# Design review: an antibody Fv against XtrA

The surface covered by this antibody Fv on XtrA, a protein of the Bacillus subtilis phage-like element PBSX, comprises a loop, a short helix and neighbouring strands.

Target sequence: MIHPKKLLHIDSVTLKSQLEDGKIRVIIVDGIKQEAWITEAPEHGKTLVETRKGDLARVEFEIGYKLN

Starting design: VH: EVQLLESGGGLVQPGGSLRLSCAASGFTFSSYFMSWVRQAPGKGLEWVSSISGSGGYTYYADSVKGRFTISRDNSKNTLYLQMNSLRAEDTAVYYCARSTDKIEFALGGFDVWGQGTTVTVSS VL: QAVLTQPASLSASPGASASLTCTLRSGFNVGEFAIYWYQQKPGSPPQYLLRYLSDSLKQQGSGVPSRFSGSKDASANAGILLISGLQSEDEADYYCMITLNFGDVFGGGTKLTVL

Predicted structure:
Amino acid sequence: MIHPKKLLHIDSVTLKSQLEDGKIRVIIVDGIKQEAWITEAPEHGKTLVETRKGDLARVEFEIGYKLN
Amino acid sequence: EVQLLESGGGLVQPGGSLRLSCAASGFTFSSYFMSWVRQAPGKGLEWVSSISGSGGYTYYADSVKGRFTISRDNSKNTLYLQMNSLRAEDTAVYYCARSTDKIEFALGGFDVWGQGTTVTVSS
Amino acid sequence: QAVLTQPASLSASPGASASLTCTLRSGFNVGEFAIYWYQQKPGSPPQYLLRYLSDSLKQQGSGVPSRFSGSKDASANAGILLISGLQSEDEADYYCMITLNFGDVFGGGTKLTVL
Repeated sequence: MIHPKKLLHIDSVTLKSQLEDGKIRVIIVDGIKQEAWITEAPEHGKTLVETRKGDLARVEFEIGYKLN
Repeated sequence: EVQLLESGGGLVQPGGSLRLSCAASGFTFSSYFMSWVRQAPGKGLEWVSSISGSGGYTYYADSVKGRFTISRDNSKNTLYLQMNSLRAEDTAVYYCARSTDKIEFALGGFDVWGQGTTVTVSS
Repeated sequence: QAVLTQPASLSASPGASASLTCTLRSGFNVGEFAIYWYQQKPGSPPQYLLRYLSDSLKQQGSGVPSRFSGSKDASANAGILLISGLQSEDEADYYCMITLNFGDVFGGGTKLTVL
């Protein structure tokens, strides 16, 4: 699942649990709102973090597949 | 042997300043979050501040934000707490503590504690 | 309102078990937090005992006897420190702690008396 999910808290034990599934994860720490978000990086592509007026706005994905 | 040794406590007047130090040995200092936790006389434990291994992430309790500055010198294996604008309620034993885990941006618990240094703020 | 609430005191007999509770304030779900436990004897710094998120995500502190264990009571929204086979040296103050996003929070502590 690549839909961004709000992390309820950032702590070492919770983060270790996220590392167990063999996926690359992107964690965004918002120091303004004091919150964090986690999303799964696409197998192929880019993860984009958009800000507007200095605030976190959205996470986008550019996903491509190589056609052989 | 992992050791943490605090120093720099003492008696100071309200509004004054004090700098605490914590000398670390027996582990790779730069790999660990380091923290200050205080305990007022006859009271419980209160987390004060934490700093990541690289120094890139710092955290403060609301009660000290803007008055205290945590820092570290990884070349000297030393943690610091600069305390400015001291108040009577800052009177406590201040403990240096090492994080349970080596994650650069995430807080956790404290598996090694120093013996503490006493700060007394009174007129 | 305190984020973590611990009873001020608890008494138990040598050889018995003590169950120390750490209750999270309404709005916090104990299932989502690793609960850290510390022991402090008079005149000494705290010592790390253990942490418990779940049976698969727990950690015993170095040198801490297995008679110390952690668990949770979801219906009470509480973390639990169980000390079995109580010994006189277990008489101490016990603190729980959780990690929030940008800071740690301790409970008020429980003084355990072994009589």

The site includes loop residues L8 to D11, helix residues S12 to S17, and strand residues I27, V29, D30 and Q34 to A36. Binder residues are marked VH or VL, and unmarked residues are the target's. Numbering is sequential along each chain.

Every structure and binding effect here comes from computation, not measurement. Each mutant is compared with the baseline, the best design so far. The first baseline is the starting design, which has no reliable placement on XtrA.

## 1. VH A106V

VH A106V is predicted to leave the complex as poor as before. Neither alanine nor the larger valine at this CDR-H3 position yields a trustworthy pose, so there are no contacts to compare. The edit is dropped.

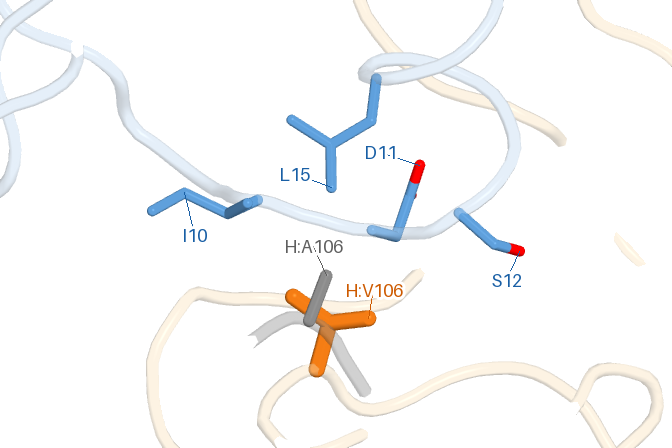
VH A106V near I10, D11, S12 and L15, with the old side chain gray, the new one orange and target residues blue. Each close-up shows one of several predicted models, with close polar atoms joined by dashes; the text follows the consensus of the predictions, so the two can differ.

## 2. VH Y57N, VL E32Q and VL N101G

Together, VH Y57N, VL E32Q and VL N101G are predicted to stabilize the complex greatly. A defined pose emerges in which VL G101, in CDR-L3, forms backbone-to-backbone hydrogen bonds with L8 and I10. VL Q32, in CDR-L1, rests against L8 and makes a backbone hydrogen bond to H9, while VH N57, in CDR-H2, has no lasting contact.

Glycine may ease the close approach of the two backbones, though its contribution is not isolated. All three edits enter the baseline.

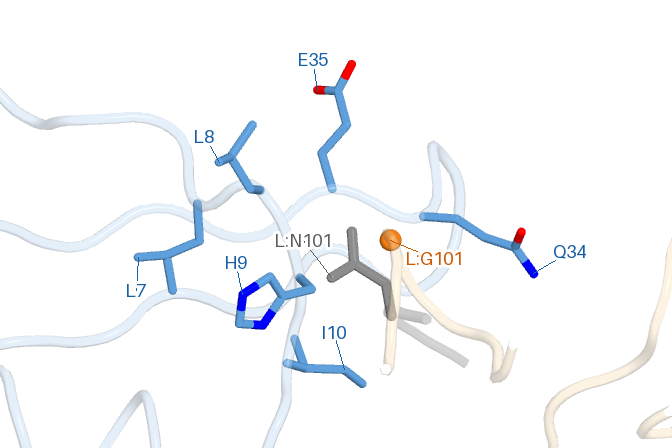
VL N101G beside L7 to I10, Q34 and E35.

## 3. VH A106S and VL G101V

A large destabilization is predicted for VH A106S with VL G101V. In the baseline, VH A106 touches S12 and VL G101 pairs with the target loop, but the mutant cannot be placed reliably. Branched valine may crowd the backbone pairing, or the serine hydroxyl may fit poorly against the helix. Neither is kept.

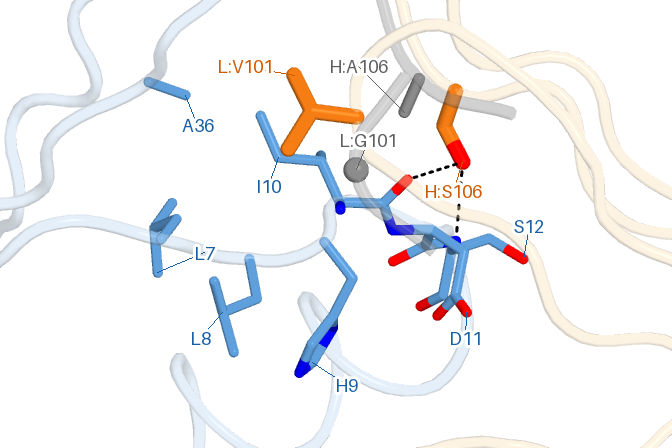
VL G101V and VH A106S with L7 to S12 and A36.

## 4. VH A106S, VL F33V and VL G101V

Combining VH A106S, VL F33V and VL G101V is predicted to destabilize the complex severely. The additional CDR-L1 edit removes a ring that lies against L8 and H9. Since the other two edits already suffice to lose the pose, its loss here says little about that ring. The baseline stands.

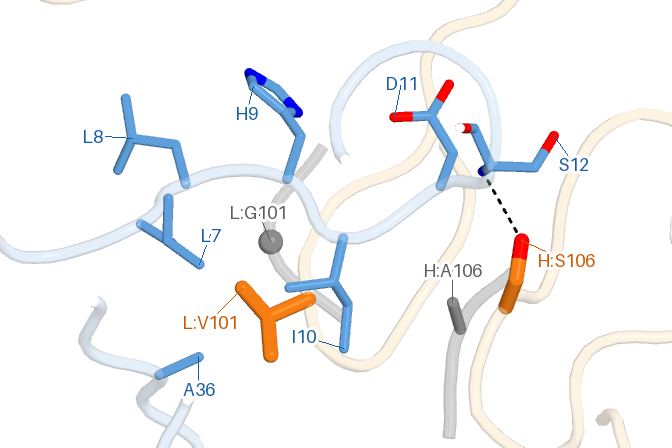
VL G101V and VH A106S alongside L7 to S12 and A36.

## 5. VH F33S and VL G103S

VH F33S and VL G103S are jointly predicted to stabilize the complex. Neither position, in CDR-H1 and CDR-L3 respectively, holds a steady target contact before or after. Elsewhere, VH I103 gains packing against K16. The serines may act indirectly by letting the binder's loops settle differently, and both are carried forward.

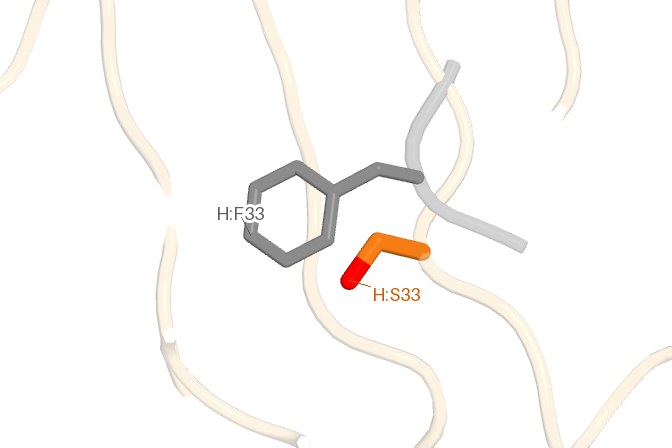
VH F33S, with no target residue near enough to show.

## 6. VH N57Y, VL Q32E and VL G101N

The reversions VH N57Y, VL Q32E and VL G101N destabilize the predicted complex. VH position 57 still has no lasting contact, VL E32 keeps those with L8 and H9, and VL N101 makes both backbone bonds. Asparagine can therefore pair with the target loop in this background, and the contacts do not explain the loss. The reversions are discarded.

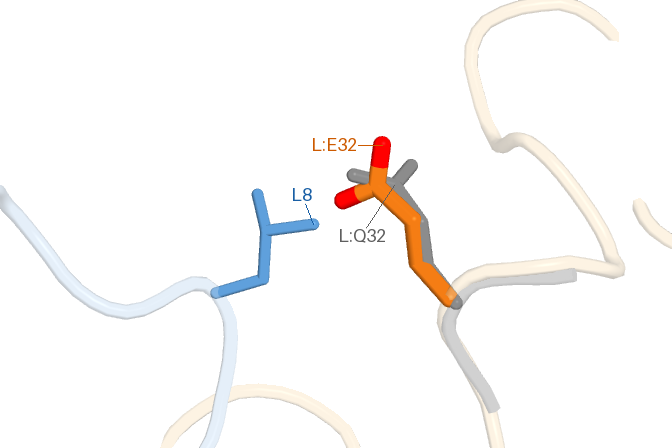
VL Q32E beside L8.

## 7. VH D101E and VH F105L

With VH D101E and VH F105L, both in CDR-H3, the complex is predicted to be destabilized. Glutamate retains aspartate's salt bridge to K16 and its packing on S12, and adds V13, but loses the S12 hydrogen bond. Leucine reaches L15 and V29, whereas phenylalanine also reaches I27.

Nearby, VH L107 loses its backbone pairing with I10 while gaining a bond to S12. Poorer hydrophobic coverage or a shifted loop could be responsible, and neither edit is retained.

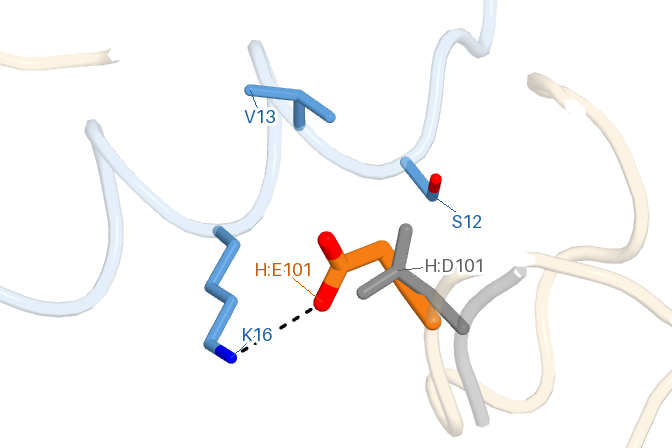
VH D101E with S12, V13 and K16.

## 8. VL Q32E

On its own, VL Q32E leaves predicted stability about the same. Both residues lie against L8 and make the backbone hydrogen bond to H9, neither of which requires a side-chain amide. This suggests that the loss in mutant 6 involves its other edits. Glutamine stays.

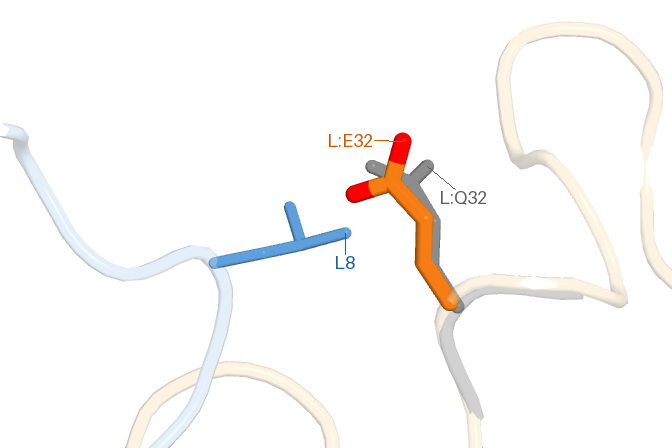
VL Q32E next to L8.

## 9. VL L57K

No appreciable change in stability is predicted for VL L57K. This CDR-L2 position trades leucine's contact with S17 for a salt bridge to E20. The cost of drawing charged groups out of water may offset their attraction. The baseline keeps leucine.

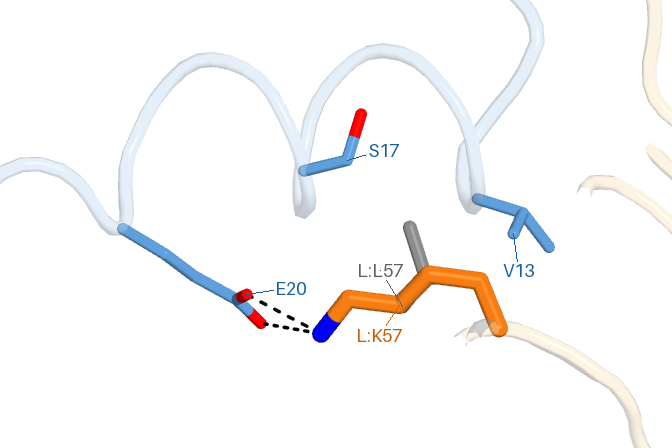
VL L57K with V13, S17 and E20.

## 10. VH D101S

VH D101S is predicted to stabilize the complex slightly. Aspartate packs against S12, hydrogen-bonds to it and forms a salt bridge with K16, whereas serine only grazes S12. Across the interface, VL L100 gains contact with L8.

The carboxylate may cost as much to accommodate as its bonds return, leaving a small neutral residue narrowly ahead. Serine joins the baseline.

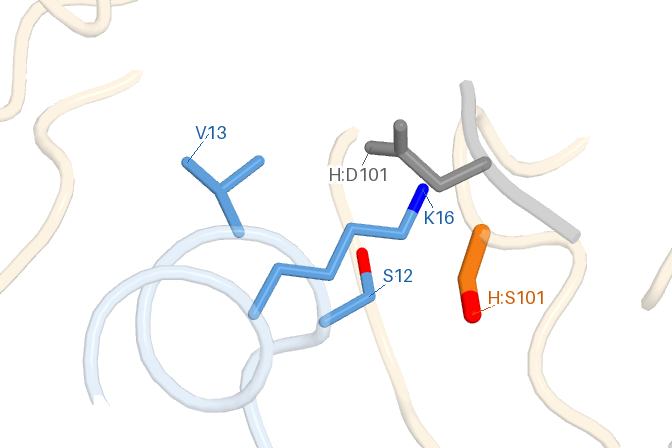
VH D101S with S12, V13 and K16.

## 11. VH S101D, VL L53Y and VL G101N

The prediction for VH S101D, VL L53Y and VL G101N is a strongly destabilized complex. Aspartate recovers its bonds to S12 and K16, and the CDR-L2 tyrosine keeps leucine's V13 contact while adding packing and a hydrogen bond to S17.

However, VL N101 pairs only with L8, VH F105 loses L15, I27 and V29, and VL R51 comes close to the like charge of K16. The added polar bonds apparently cannot compensate. No single edit can be blamed, and all are dropped.

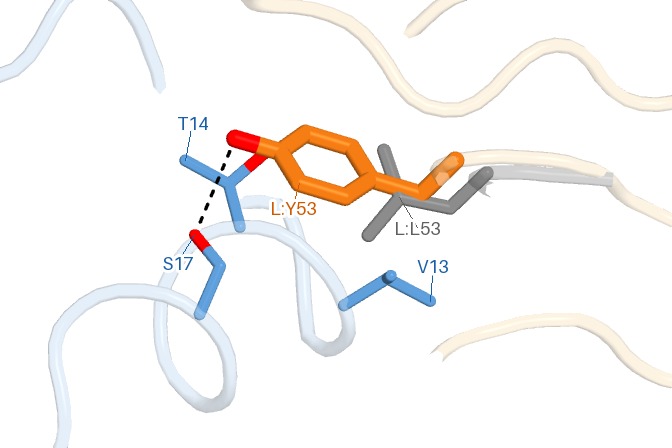
VL L53Y with V13, T14 and S17.

## 12. VH S101T and VH F105W

Pairing VH S101T with VH F105W is predicted to destabilize the complex. Threonine sits more fully against S12, and tryptophan adds I10 to phenylalanine's partners, but VL L100 loses L8. The extra bulk may shift how the Fv sits, so that more local contact brings no overall benefit. The baseline is unchanged.

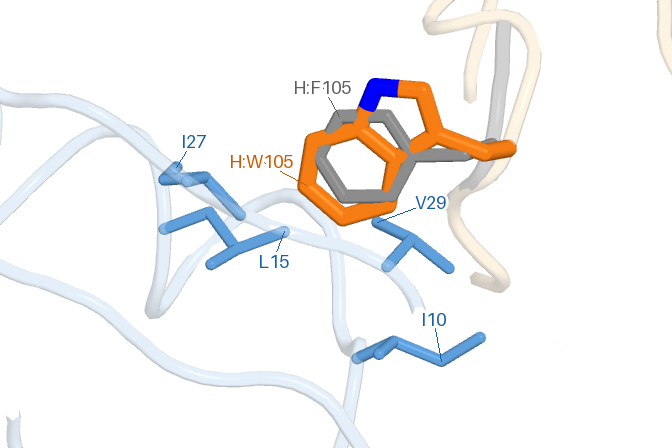
VH F105W among I10, L15, I27 and V29.

## 13. VL Q32H and VL T99N

Destabilization is predicted for VL Q32H with VL T99N. Histidine preserves the backbone bond to H9 but gives up L8, as does neighbouring VL F33. In CDR-L3, threonine lies along H9, I10 and D11; asparagine loses H9 while adding hydrogen bonds to the backbone of the other two. Lost packing along the target loop may outweigh those bonds. Neither edit is adopted.

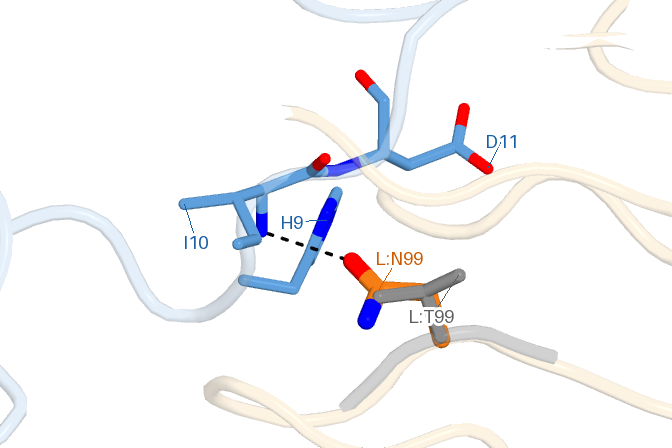
VL T99N with H9, I10 and D11.

## 14. VH F105W, VL F33Y and VL L53Q

VH F105W, VL F33Y and VL L53Q together destabilize the modelled complex. Tryptophan again adds I10, tyrosine keeps H9 but loses L8, and glutamine takes over leucine's contact with V13. In CDR-L3, VL T99 loses I10 and VL L100 loses L8.

Both tryptophan mutants thus disturb CDR-L3 packing, although a polar glutamine against hydrophobic V13 could also contribute here. The baseline holds.

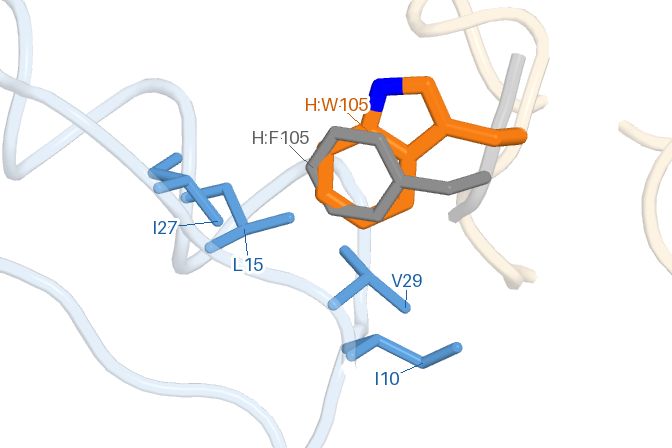
VH F105W beside I10, L15, I27 and V29.

## 15. VL F33V

Predicted stability is essentially unchanged by VL F33V. Valine keeps H9 but no longer reaches L8, while VH F105 and VH A106 replace VH Y59 and VH L107 in packing against I10. The interface appears to absorb the loss of the ring by redistributing contacts. The edit is not carried forward.

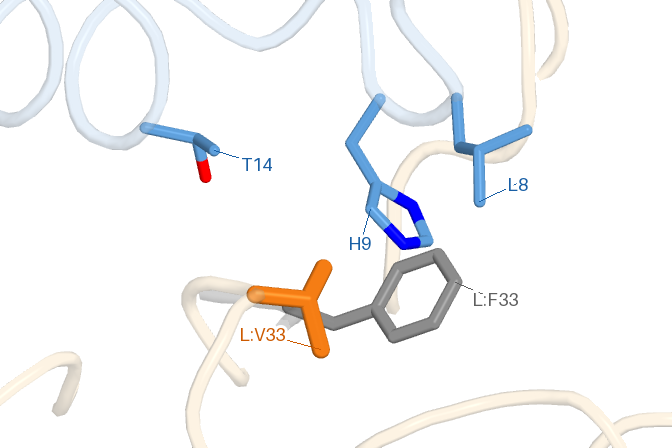
VL F33V with L8, H9 and T14.

## 16. VL Q32E

Repeated on the baseline containing VH S101, VL Q32E is again predicted to be neutral. Its own contacts with L8 and H9 persist, although VL F33 and VL L100 both lose L8. Some packing on L8 therefore seems dispensable, which cautions against blaming it alone for earlier losses. Glutamine remains.

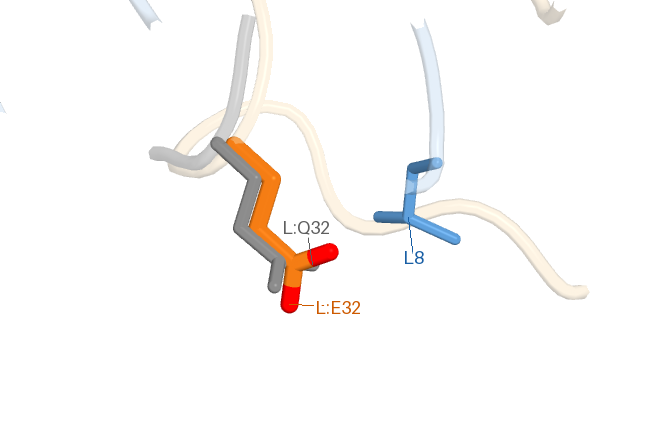
VL Q32E against L8.

## 17. VH F110L, VL F28S and VL F33V

VH F110L, VL F28S and VL F33V make little difference to predicted stability. VH position 110, in CDR-H3, has no steady contact with either side chain. In CDR-L1, serine gives up a glancing touch on L8, and valine retains only H9. VH F105 also exchanges I27 for I10, so the I27 contact may be replaceable. None of the edits is kept.

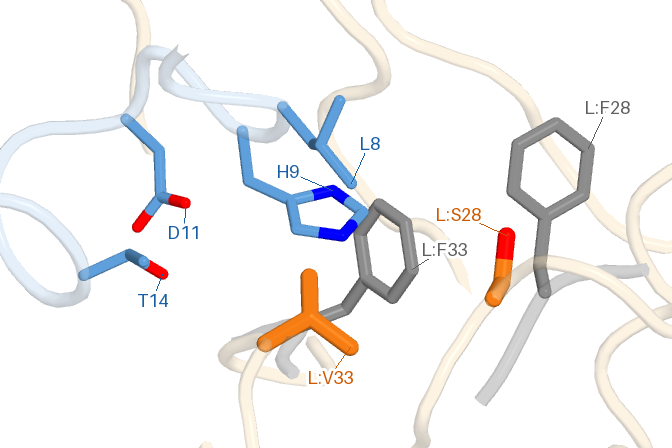
VL F33V and VL F28S with L8, H9, D11 and T14.

## 18. VL L100Y

VL L100Y is predicted neither to stabilize nor to destabilize the complex appreciably. Tyrosine meets L8 as leucine does, suggesting that this CDR-L3 position has room for a ring but gains little from it. Leucine stays.

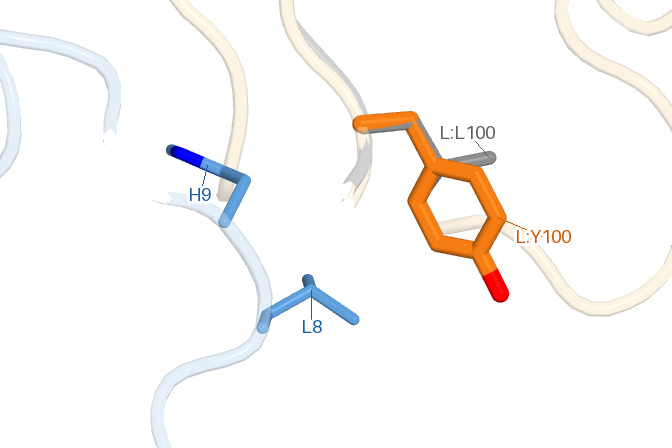
VL L100Y with L8 and H9.

## The resulting design

The best design is mutant 10, carrying VH F33S, VH Y57N, VH D101S, VL E32Q, VL N101G and VL G103S. Its complex is predicted to be far more stable than the starting one, with moderate confidence in the modelled interface.

Final design: VH: EVQLLESGGGLVQPGGSLRLSCAASGFTFSSYSMSWVRQAPGKGLEWVSSISGSGGNTYYADSVKGRFTISRDNSKNTLYLQMNSLRAEDTAVYYCARSTSKIEFALGGFDVWGQGTTVTVSS VL: QAVLTQPASLSASPGASASLTCTLRSGFNVGQFAIYWYQQKPGSPPQYLLRYLSDSLKQQGSGVPSRFSGSKDASANAGILLISGLQSEDEADYYCMITLGFSDVFGGGTKLTVL

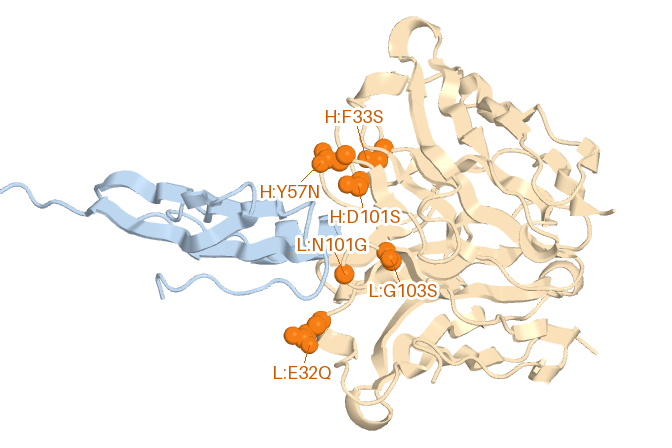
The whole final complex, with XtrA pale blue, the binder pale orange and side chains that differ from the start as orange spheres.

## What XtrA wants from a binder

The predictions favor backbone pairing along the target loop, with VL G101 bonding to L8 and I10, and VH L107 to I10 and S12. Glycine is the best-supported residue at VL position 101, although it is never changed alone. Around it, VL T99 lies along H9 to D11, and VL Y36 hydrogen-bonds to D11.

They also favor hydrophobic cover over the helix and strands. VH F105 spans L15, I27 and V29, VL F102 covers I10, V29 and Q34 to A36, and VL L53 meets V13. Near S12, alanine serves at VH position 106, and a small neutral serine slightly outperforms a salt-bridging aspartate at VH position 101. VL positions 32, 33, 57 and 100 tolerate the single edits tried.

The predictions argue against valine or asparagine at VL position 101 and against leucine or tryptophan at VH position 105, though that evidence comes from combined edits. Above all, they discourage adding side-chain hydrogen bonds or salt bridges at the expense of the backbone pairing and hydrophobic cover.